A helical minibinder against an OsmC family protein

The starting design is a minibinder of 64 residues that lays two helices against an OsmC family protein from Erysipelothrix sp. HDW6A. All structures and binding outcomes described here are computed predictions, not measured results.

Target sequence: MELLQGEQGLELFHKEGNWVLKRNIGYSPVQLLVTSIGACGAYVYESILTKSNIEHRLDTVDISYKVDEDDKAKPLTEVAITFNIWVPEDKKAQVERSLRLVNEYCPVIQSLNPNIGIIKEVNFLEK

Starting design: PSVKELLAMHDEVMVPVDEVERRLRAARAAGDSDATISALEARLAELDGQARELMEMIRPMMNQ

Backbone model:
């Protein structure tokens, strides 16, 4: 992978259009990190449900984060992820319990400083 | 065992884990004896050991 110096900031090459890695024009480096955490968590969660033979439909993933505002580097301290998902009524308890597995099998989450809090929730949607 | 069976076994362990965690929180809030709290902690450690063993068996099936 290669980052290119463009007029508006660094760009990640993509054949359909480069990604500008600058807040407001594109997404900042911290926004990309947080997005990768949420996406990894979502793919692992869906894999767990699929391997459990649980019918599901993931709609959206809400992601928010906190930084240490007192540190000049403003390091990431928390990421909150909400999975907005439909599952059969009789599977909801099992699906909620399986949230505990997500961190264990997510390489992006496992690569983080363990002091960063990863908070996960599921919000069950109507059929 | 299949990955589906291992995941089901893990879920079966997590049911009593949730119950013991609830009882432990209630016991600590009520100021129950050290013996009561230690017994609940020992039970939770046993269940956590079972869960971790299953998670290690599942791990090679998740990384594909």
């Amino acid at each position: 992978m290669e980052l290119l110096q463009g007029e508006q900031g660094l760009e990640l090459f993509h054949k359909e259009g480069n990604w500008v890695l600058k807040r407001n024009i594109g997404y900042s480096p911290v926004q990309l990190l947080v997005t990768s955490i949420g996406a990894c968590g979502a793919y692992v969660y869906e894999s767990i449900l699929t391997k459990s033979n649980i019918e599901h439909r993931l709609d959206t993933v809400d992601i928010s984060y906190k930084v240490d505002e007192d540190d000049k580097a403003k390091p990431l301290t928390e990421v909150a992820i909400t999975f907005n998902i439909w599952v059969p009524e009789d599977k909801k308890a099992q699906v909620e319990r399986s949230l505990r597995l997500v961190n264990e099998y997510c390489p992006v989450i496992q690569s983080l400083n363990p002091n960063i809090g990863i908070i996960k929730e599921v919000n069950f949607l109507e059929k | 065992p299949s990955v589906k069976e291992l995941l089901a076994m893990h879920d079966e362990v997590m049911v009593p884990v949730d119950e013991v965690e609830r009882r432990l929180r209630a016991a600590r809030a009520a100021g129950d004896s050290d013996a009561t709290i230690s017994a609940l902690e020992a039970r939770l450690a046993e269940l956590d050991g079972q869960a971790r063993e299953l998670m290690e068996m599942i791990r090679p099936m998740m990384n594909q």

The site is mostly helical. Along the binder's first helix, V3, K4 and L7 meet the target's K51 to N53, while H10, D11, M14, V15, D18 and E21 follow the target helix bearing Q94, R97, R100 and L101. The second helix gathers M55, I58, R59 and M62 around the target's Y105. Each mutant is made from the reference, the best design so far, and compared with it. Mutations always refer to the binder.

1. M55F puts an aromatic ring in place of a second-helix methionine that lies against target L101 and E104 and makes a backbone hydrogen bond to Y105. The mutation is strongly disfavored by the calculation. F55 keeps that bond but trades L101 for contact with Y105, and binder R59 loses its hold on E104 and Y105. The rigid ring probably cannot fit where the flexible chain does.

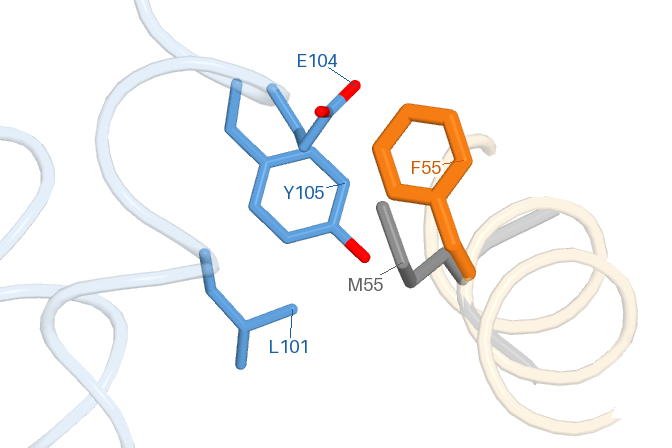
Close-up of M55F, with the old side chain in gray, the new one in orange, and target L101, E104 and Y105 in blue. These views use one predicted model apiece and draw its polar contacts as dashes; the discussion ignores those that don't recur across predictions.

2. M62S shortens the methionine near the end of the second helix that spans target I48, K51 and Y105. The modelled interface deteriorates sharply. S62 touches target V44 instead, binder M61 takes over I48 and Y105, and binder R59 loses its contacts. Serine seems too small and polar to cover this patch, so the helix settles differently.

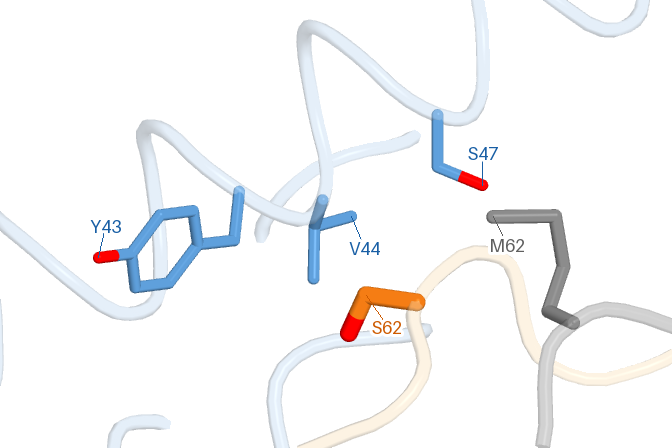
M62S near target Y43, V44 and S47, with the old binder laid onto the new pose.

3. D18N removes the charge from a first-helix aspartate that forms a salt bridge with target R100. The change is predicted to be harmless but brings no gain, and it is not kept. N18 hydrogen bonds to the same arginine, which suggests that a neutral polar partner is enough here.

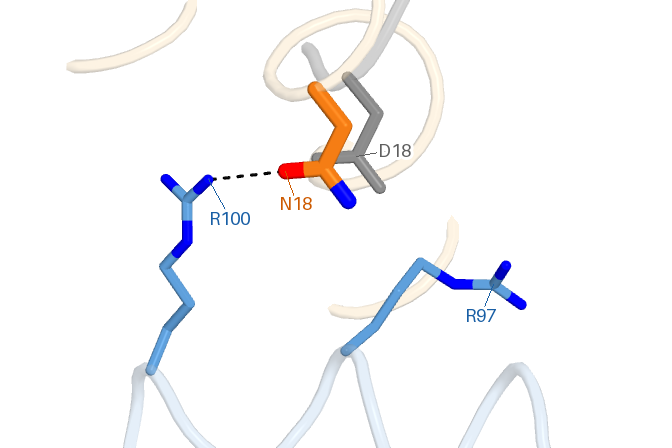
D18N beside target R97 and R100.

4. V3N places an amide at the start of the first helix, where valine rests against target K51. This mutant is predicted to bind worse. N3 only grazes the lysine, which binder M61 now contacts, and binder R59 loses its hydrogen bond to the backbone of target E104. Valine probably suits the hydrocarbon stem of lysine better than a polar group does.

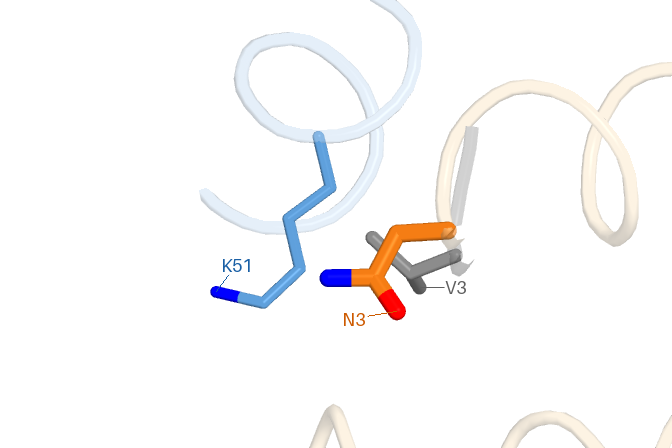
V3N beside target K51.

5. R59M replaces a second-helix arginine that lies against target Y105 and engages E104 through both a salt bridge and a hydrogen bond to its backbone. The exchange is computed to be unfavorable. M59 retains only Y105, and binder M62 slips from target I48. The lack of a polar tip beside E104 may account for the cost.

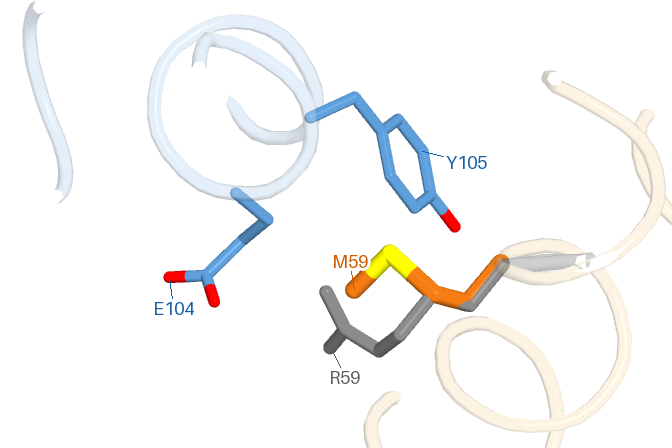
R59M with target E104 and Y105.

6. E21T substitutes threonine for a first-helix glutamate that, like binder D18, pairs with target R100. Predicted binding is essentially unchanged, and the reference stands. T21 has no lasting contact with the target, so this salt bridge appears dispensable, perhaps because D18 already serves the arginine.

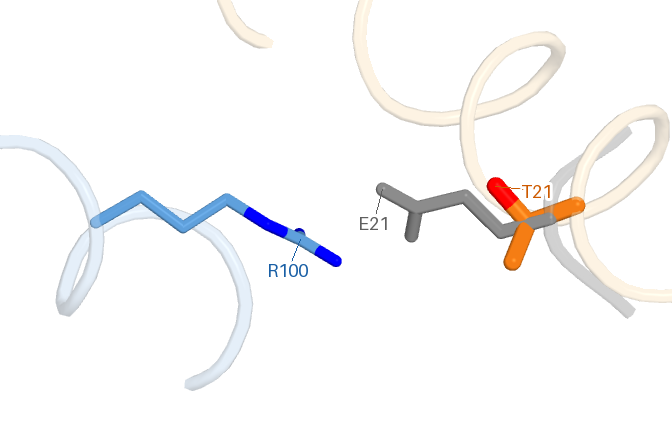
E21T with target R100.

7. L7D introduces a carboxylate where the first helix sets a leucine against target K51 and S52. The mutant is predicted to bind far worse. No reliable placement of the binder emerges, so new contacts cannot be assigned. Despite the nearby lysine, the position probably needs nonpolar bulk, and stripping water from a charged group is costly.

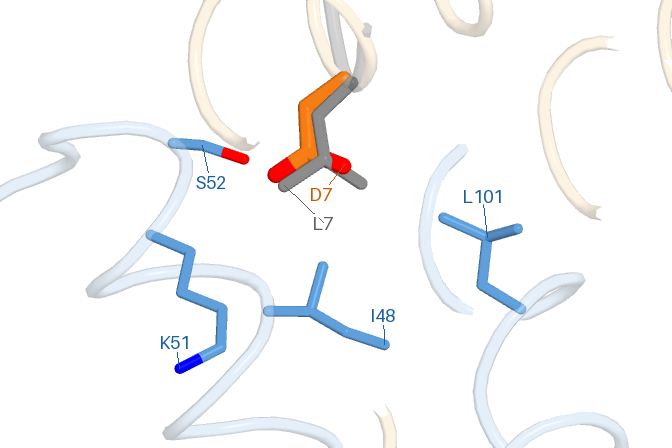
L7D laid onto the earlier design's pose, among target I48, K51, S52 and L101.

8. K4F exchanges a first-helix lysine, which touches target S52 and the loop residue N53, for phenylalanine. The calculation disfavors it heavily. The binding arrangement becomes uncertain, leaving no contacts to explain the result. A flexible, charged chain may simply suit this polar edge better than a hydrophobic ring.

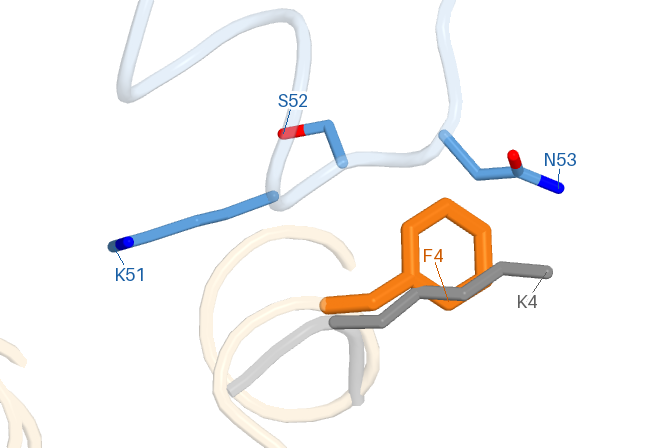
K4F laid onto the earlier design's pose, near target K51, S52 and N53.

9. I58F enlarges a second-helix isoleucine that leans on target Y105. The mutation is predicted to be very harmful. F58 keeps Y105 and also reaches target L101, so the contacts alone do not explain the loss. One possibility is that the ring crowds a closely fitted region.

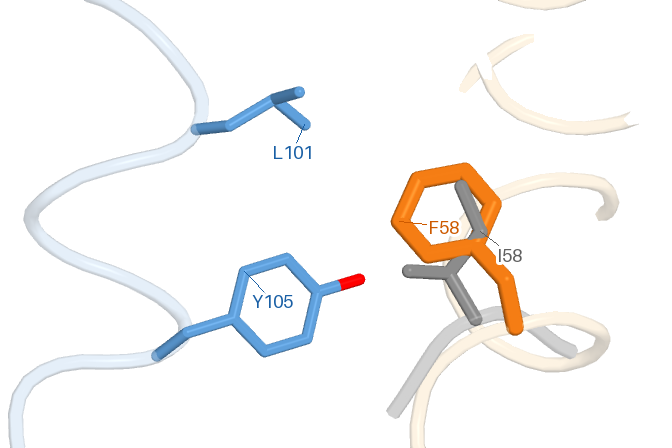
I58F with target L101 and Y105.

10. M14Q swaps a first-helix methionine lying along target R100 for a polar side chain of similar length. The modelled interface improves, and this mutant becomes the reference. Q14 touches both target R97 and R100 and hydrogen bonds to the latter, while binder V15 leaves R97 and binder E21 gives up its salt bridge. A long hydrophobic chain may be a poor match for this charged surface.

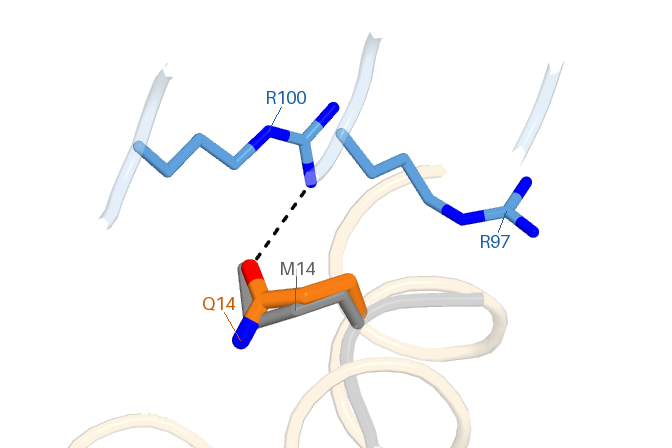
M14Q with target R97 and R100.

11. Q14A cuts the new glutamine back to a methyl group, removing the amide that bonds to target R100. The calculation has no clear preference, and Q14 stays. A14 still touches target R97, and the contacts of binder V15 and E21 return. Either these compensate, or the earlier gain owes more to removing methionine than to adding a hydrogen bond.

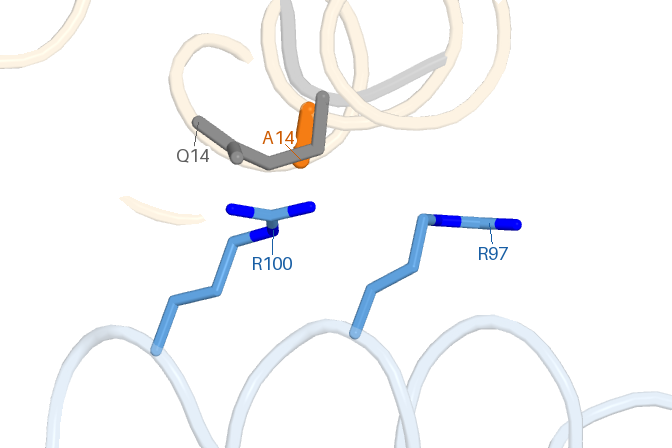
Q14A with target R97 and R100.

12. H10R puts a long, positively charged side chain in place of the first-helix histidine that sits against target L101. This is computed to be highly unfavorable. The binder finds no well-defined position on the target. A plausible cause is the placing of a charge beside a leucine and near the target's own R97 and R100.

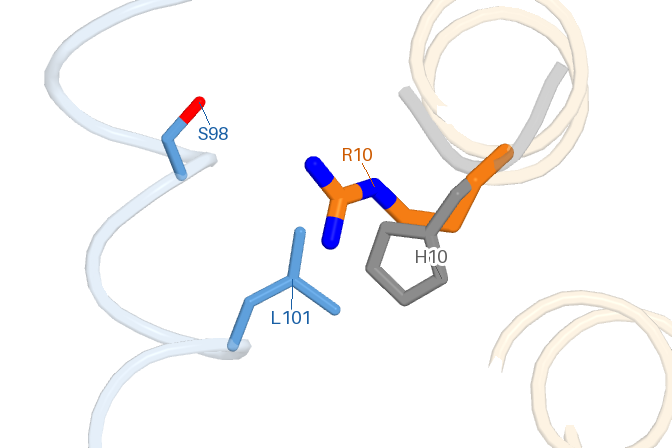
H10R laid onto the earlier design's pose, near target S98 and L101.

13. H10W replaces the same histidine, whose only partner is target L101, with a larger ring system. The mutant is predicted to bind better and becomes the reference, now carrying H10W/M14Q. W10 spreads across target R97, S98, R100 and L101, while binder Q14 ceases to lie against R100 but keeps its hydrogen bond. The broad, uncharged indole probably covers the leucine and the arginine stems more fully than histidine can.

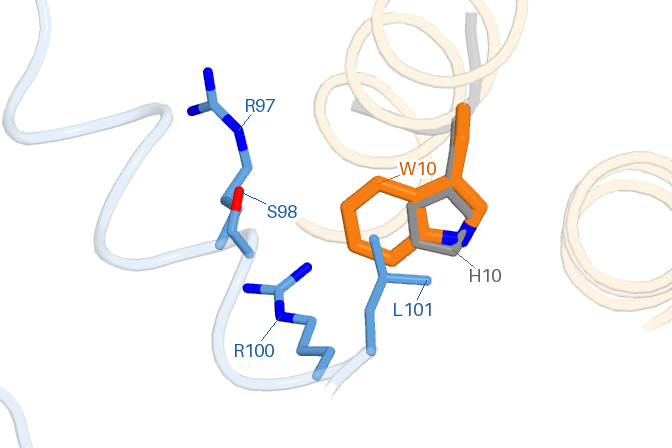
H10W among target R97, S98, R100 and L101.

14. D11Y alters the next residue, an aspartate that touches target Q94 and forms a salt bridge with R97. The mutation is disfavored by the calculation. Y11 contacts both residues without the charge pair; R97 pairs with binder D18 instead and loses contact with binder Q14. The acid at position 11 seems to hold this arginine in a more useful place.

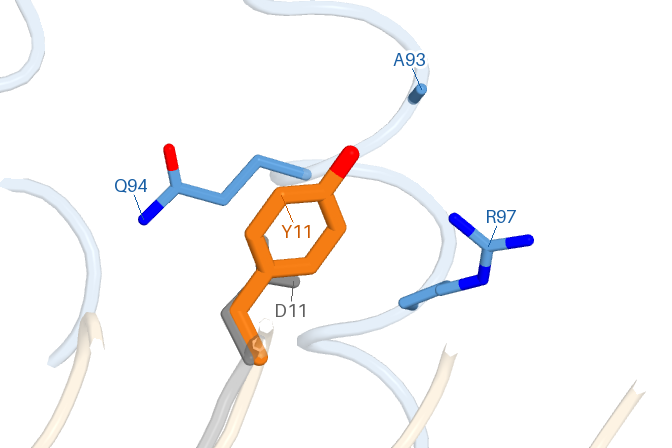
D11Y with target A93, Q94 and R97.

15. I58M gives an unbranched chain to the position where isoleucine meets target Y105. The effect is computed to be neutral, and isoleucine is retained. M58 only brushes target L101 and Y105, and binder R59 loses its hydrogen bond to the backbone of target E104. Taken with I58F, this suggests that avoiding rigid bulk matters more here than adding contact.

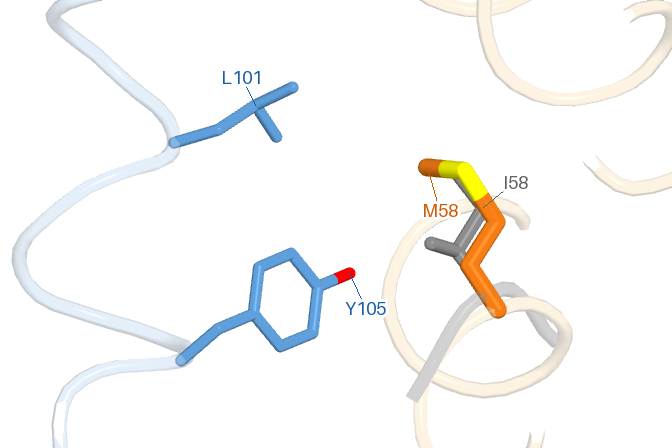
I58M with target L101 and Y105.

16. R59N installs a short amide in place of the arginine that lies against target E104 and Y105 and makes polar bonds to E104. The modelled interface deteriorates. N59 touches only Y105, and is probably too short to bring its polar group toward the glutamate.

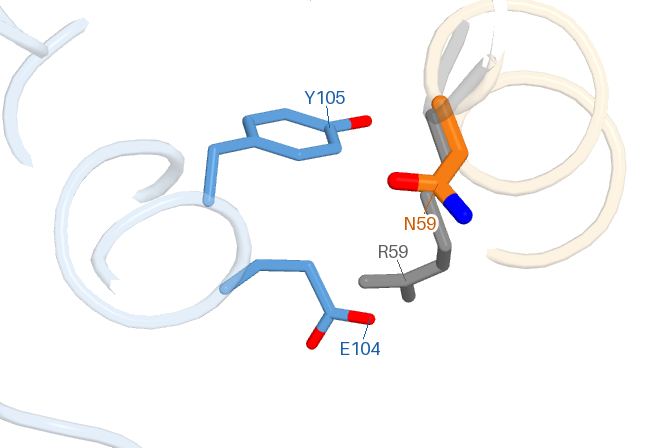
R59N with target E104 and Y105.

17. R59Q sets an amide one methylene longer at the same site beside target E104 and Y105. It is predicted to be harmless, though no better, and R59 remains. Q59 also touches only Y105, but a close approach of like charges, binder E56 and target E104, disappears. That relief may offset the lost salt bridge, or glutamine may offer a mix of length and polarity that methionine and asparagine each lack.

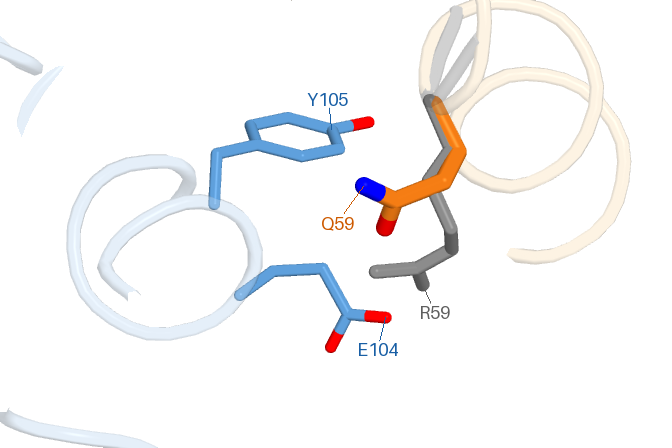
R59Q with target E104 and Y105.

18. L7K brings a positive charge to the leucine position facing target K51 and S52. The mutation is predicted to be severely harmful. As with aspartate, no dependable bound arrangement is found. Since charges of both signs fare badly, the likely requirement is leucine's hydrophobic surface.

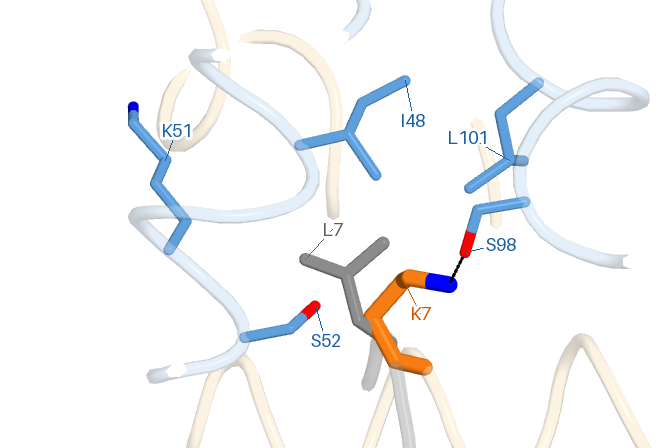
L7K among target I48, K51, S52, S98 and L101.

19. K4R keeps the charge but broadens the tip of a lysine that, in the reference, touches only target N53. Predicted binding stays about the same, and the mutation is not adopted. R4 reaches target S52 as well. The contrast with phenylalanine supports a preference for a flexible, hydrophilic residue, although it does not show that the charge itself is needed.

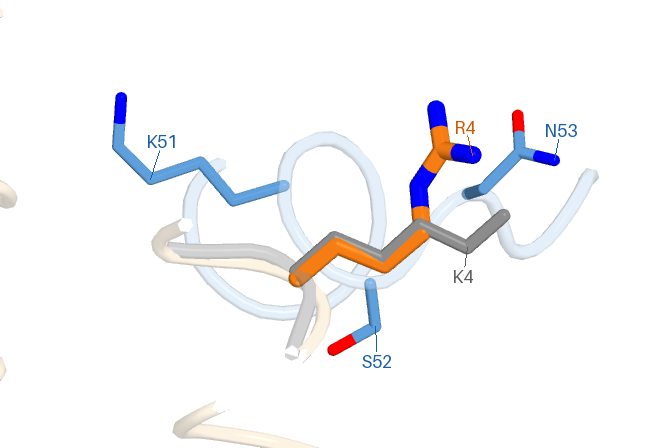
K4R with target K51, S52 and N53.

The best design overall is H10W/M14Q, which is predicted to bind far better than the starting design and has a confidently modelled interface.

Final design: PSVKELLAMWDEVQVPVDEVERRLRAARAAGDSDATISALEARLAELDGQARELMEMIRPMMNQ

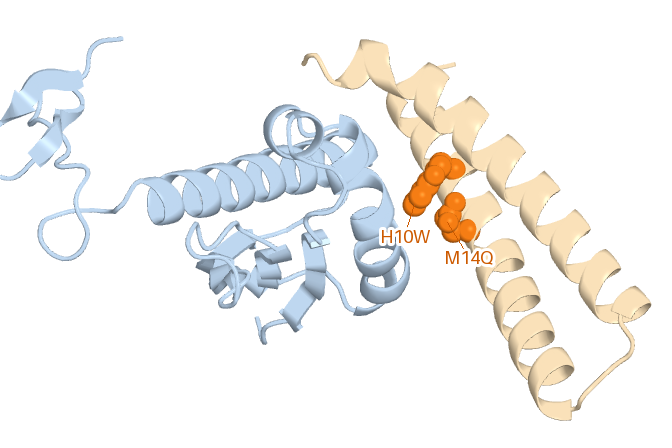
The whole final complex, with the target in pale blue, the binder in pale orange, and the side chains changed by H10W/M14Q as orange spheres.

Against this target, the predictions favor a binder that covers the nonpolar surface of I48, L101, Y105 and the stem of K51, with polar groups toward the charged residues around it. On the binder's first helix, this means aliphatic side chains at positions 3 and 7, a broad neutral aromatic at 10, and an acid at 11 to pair with target R97. Glutamine or alanine is preferred to methionine at 14, and lysine or arginine serves at 4. The salt bridges from binder positions 18 and 21 can each be given up with little predicted effect.

On the second helix, the predictions favor methionine at 55 and 62, isoleucine or methionine at 58, and a long polar residue, arginine or glutamine, at 59. They weigh against charge at 7, arginine at 10, tyrosine at 11, small polar residues at 3, 59 and 62, and phenylalanine at 4, 55 and 58. Of the places where a larger aromatic ring is tried, only position 10, over target L101 and the neighboring arginines, is predicted to benefit.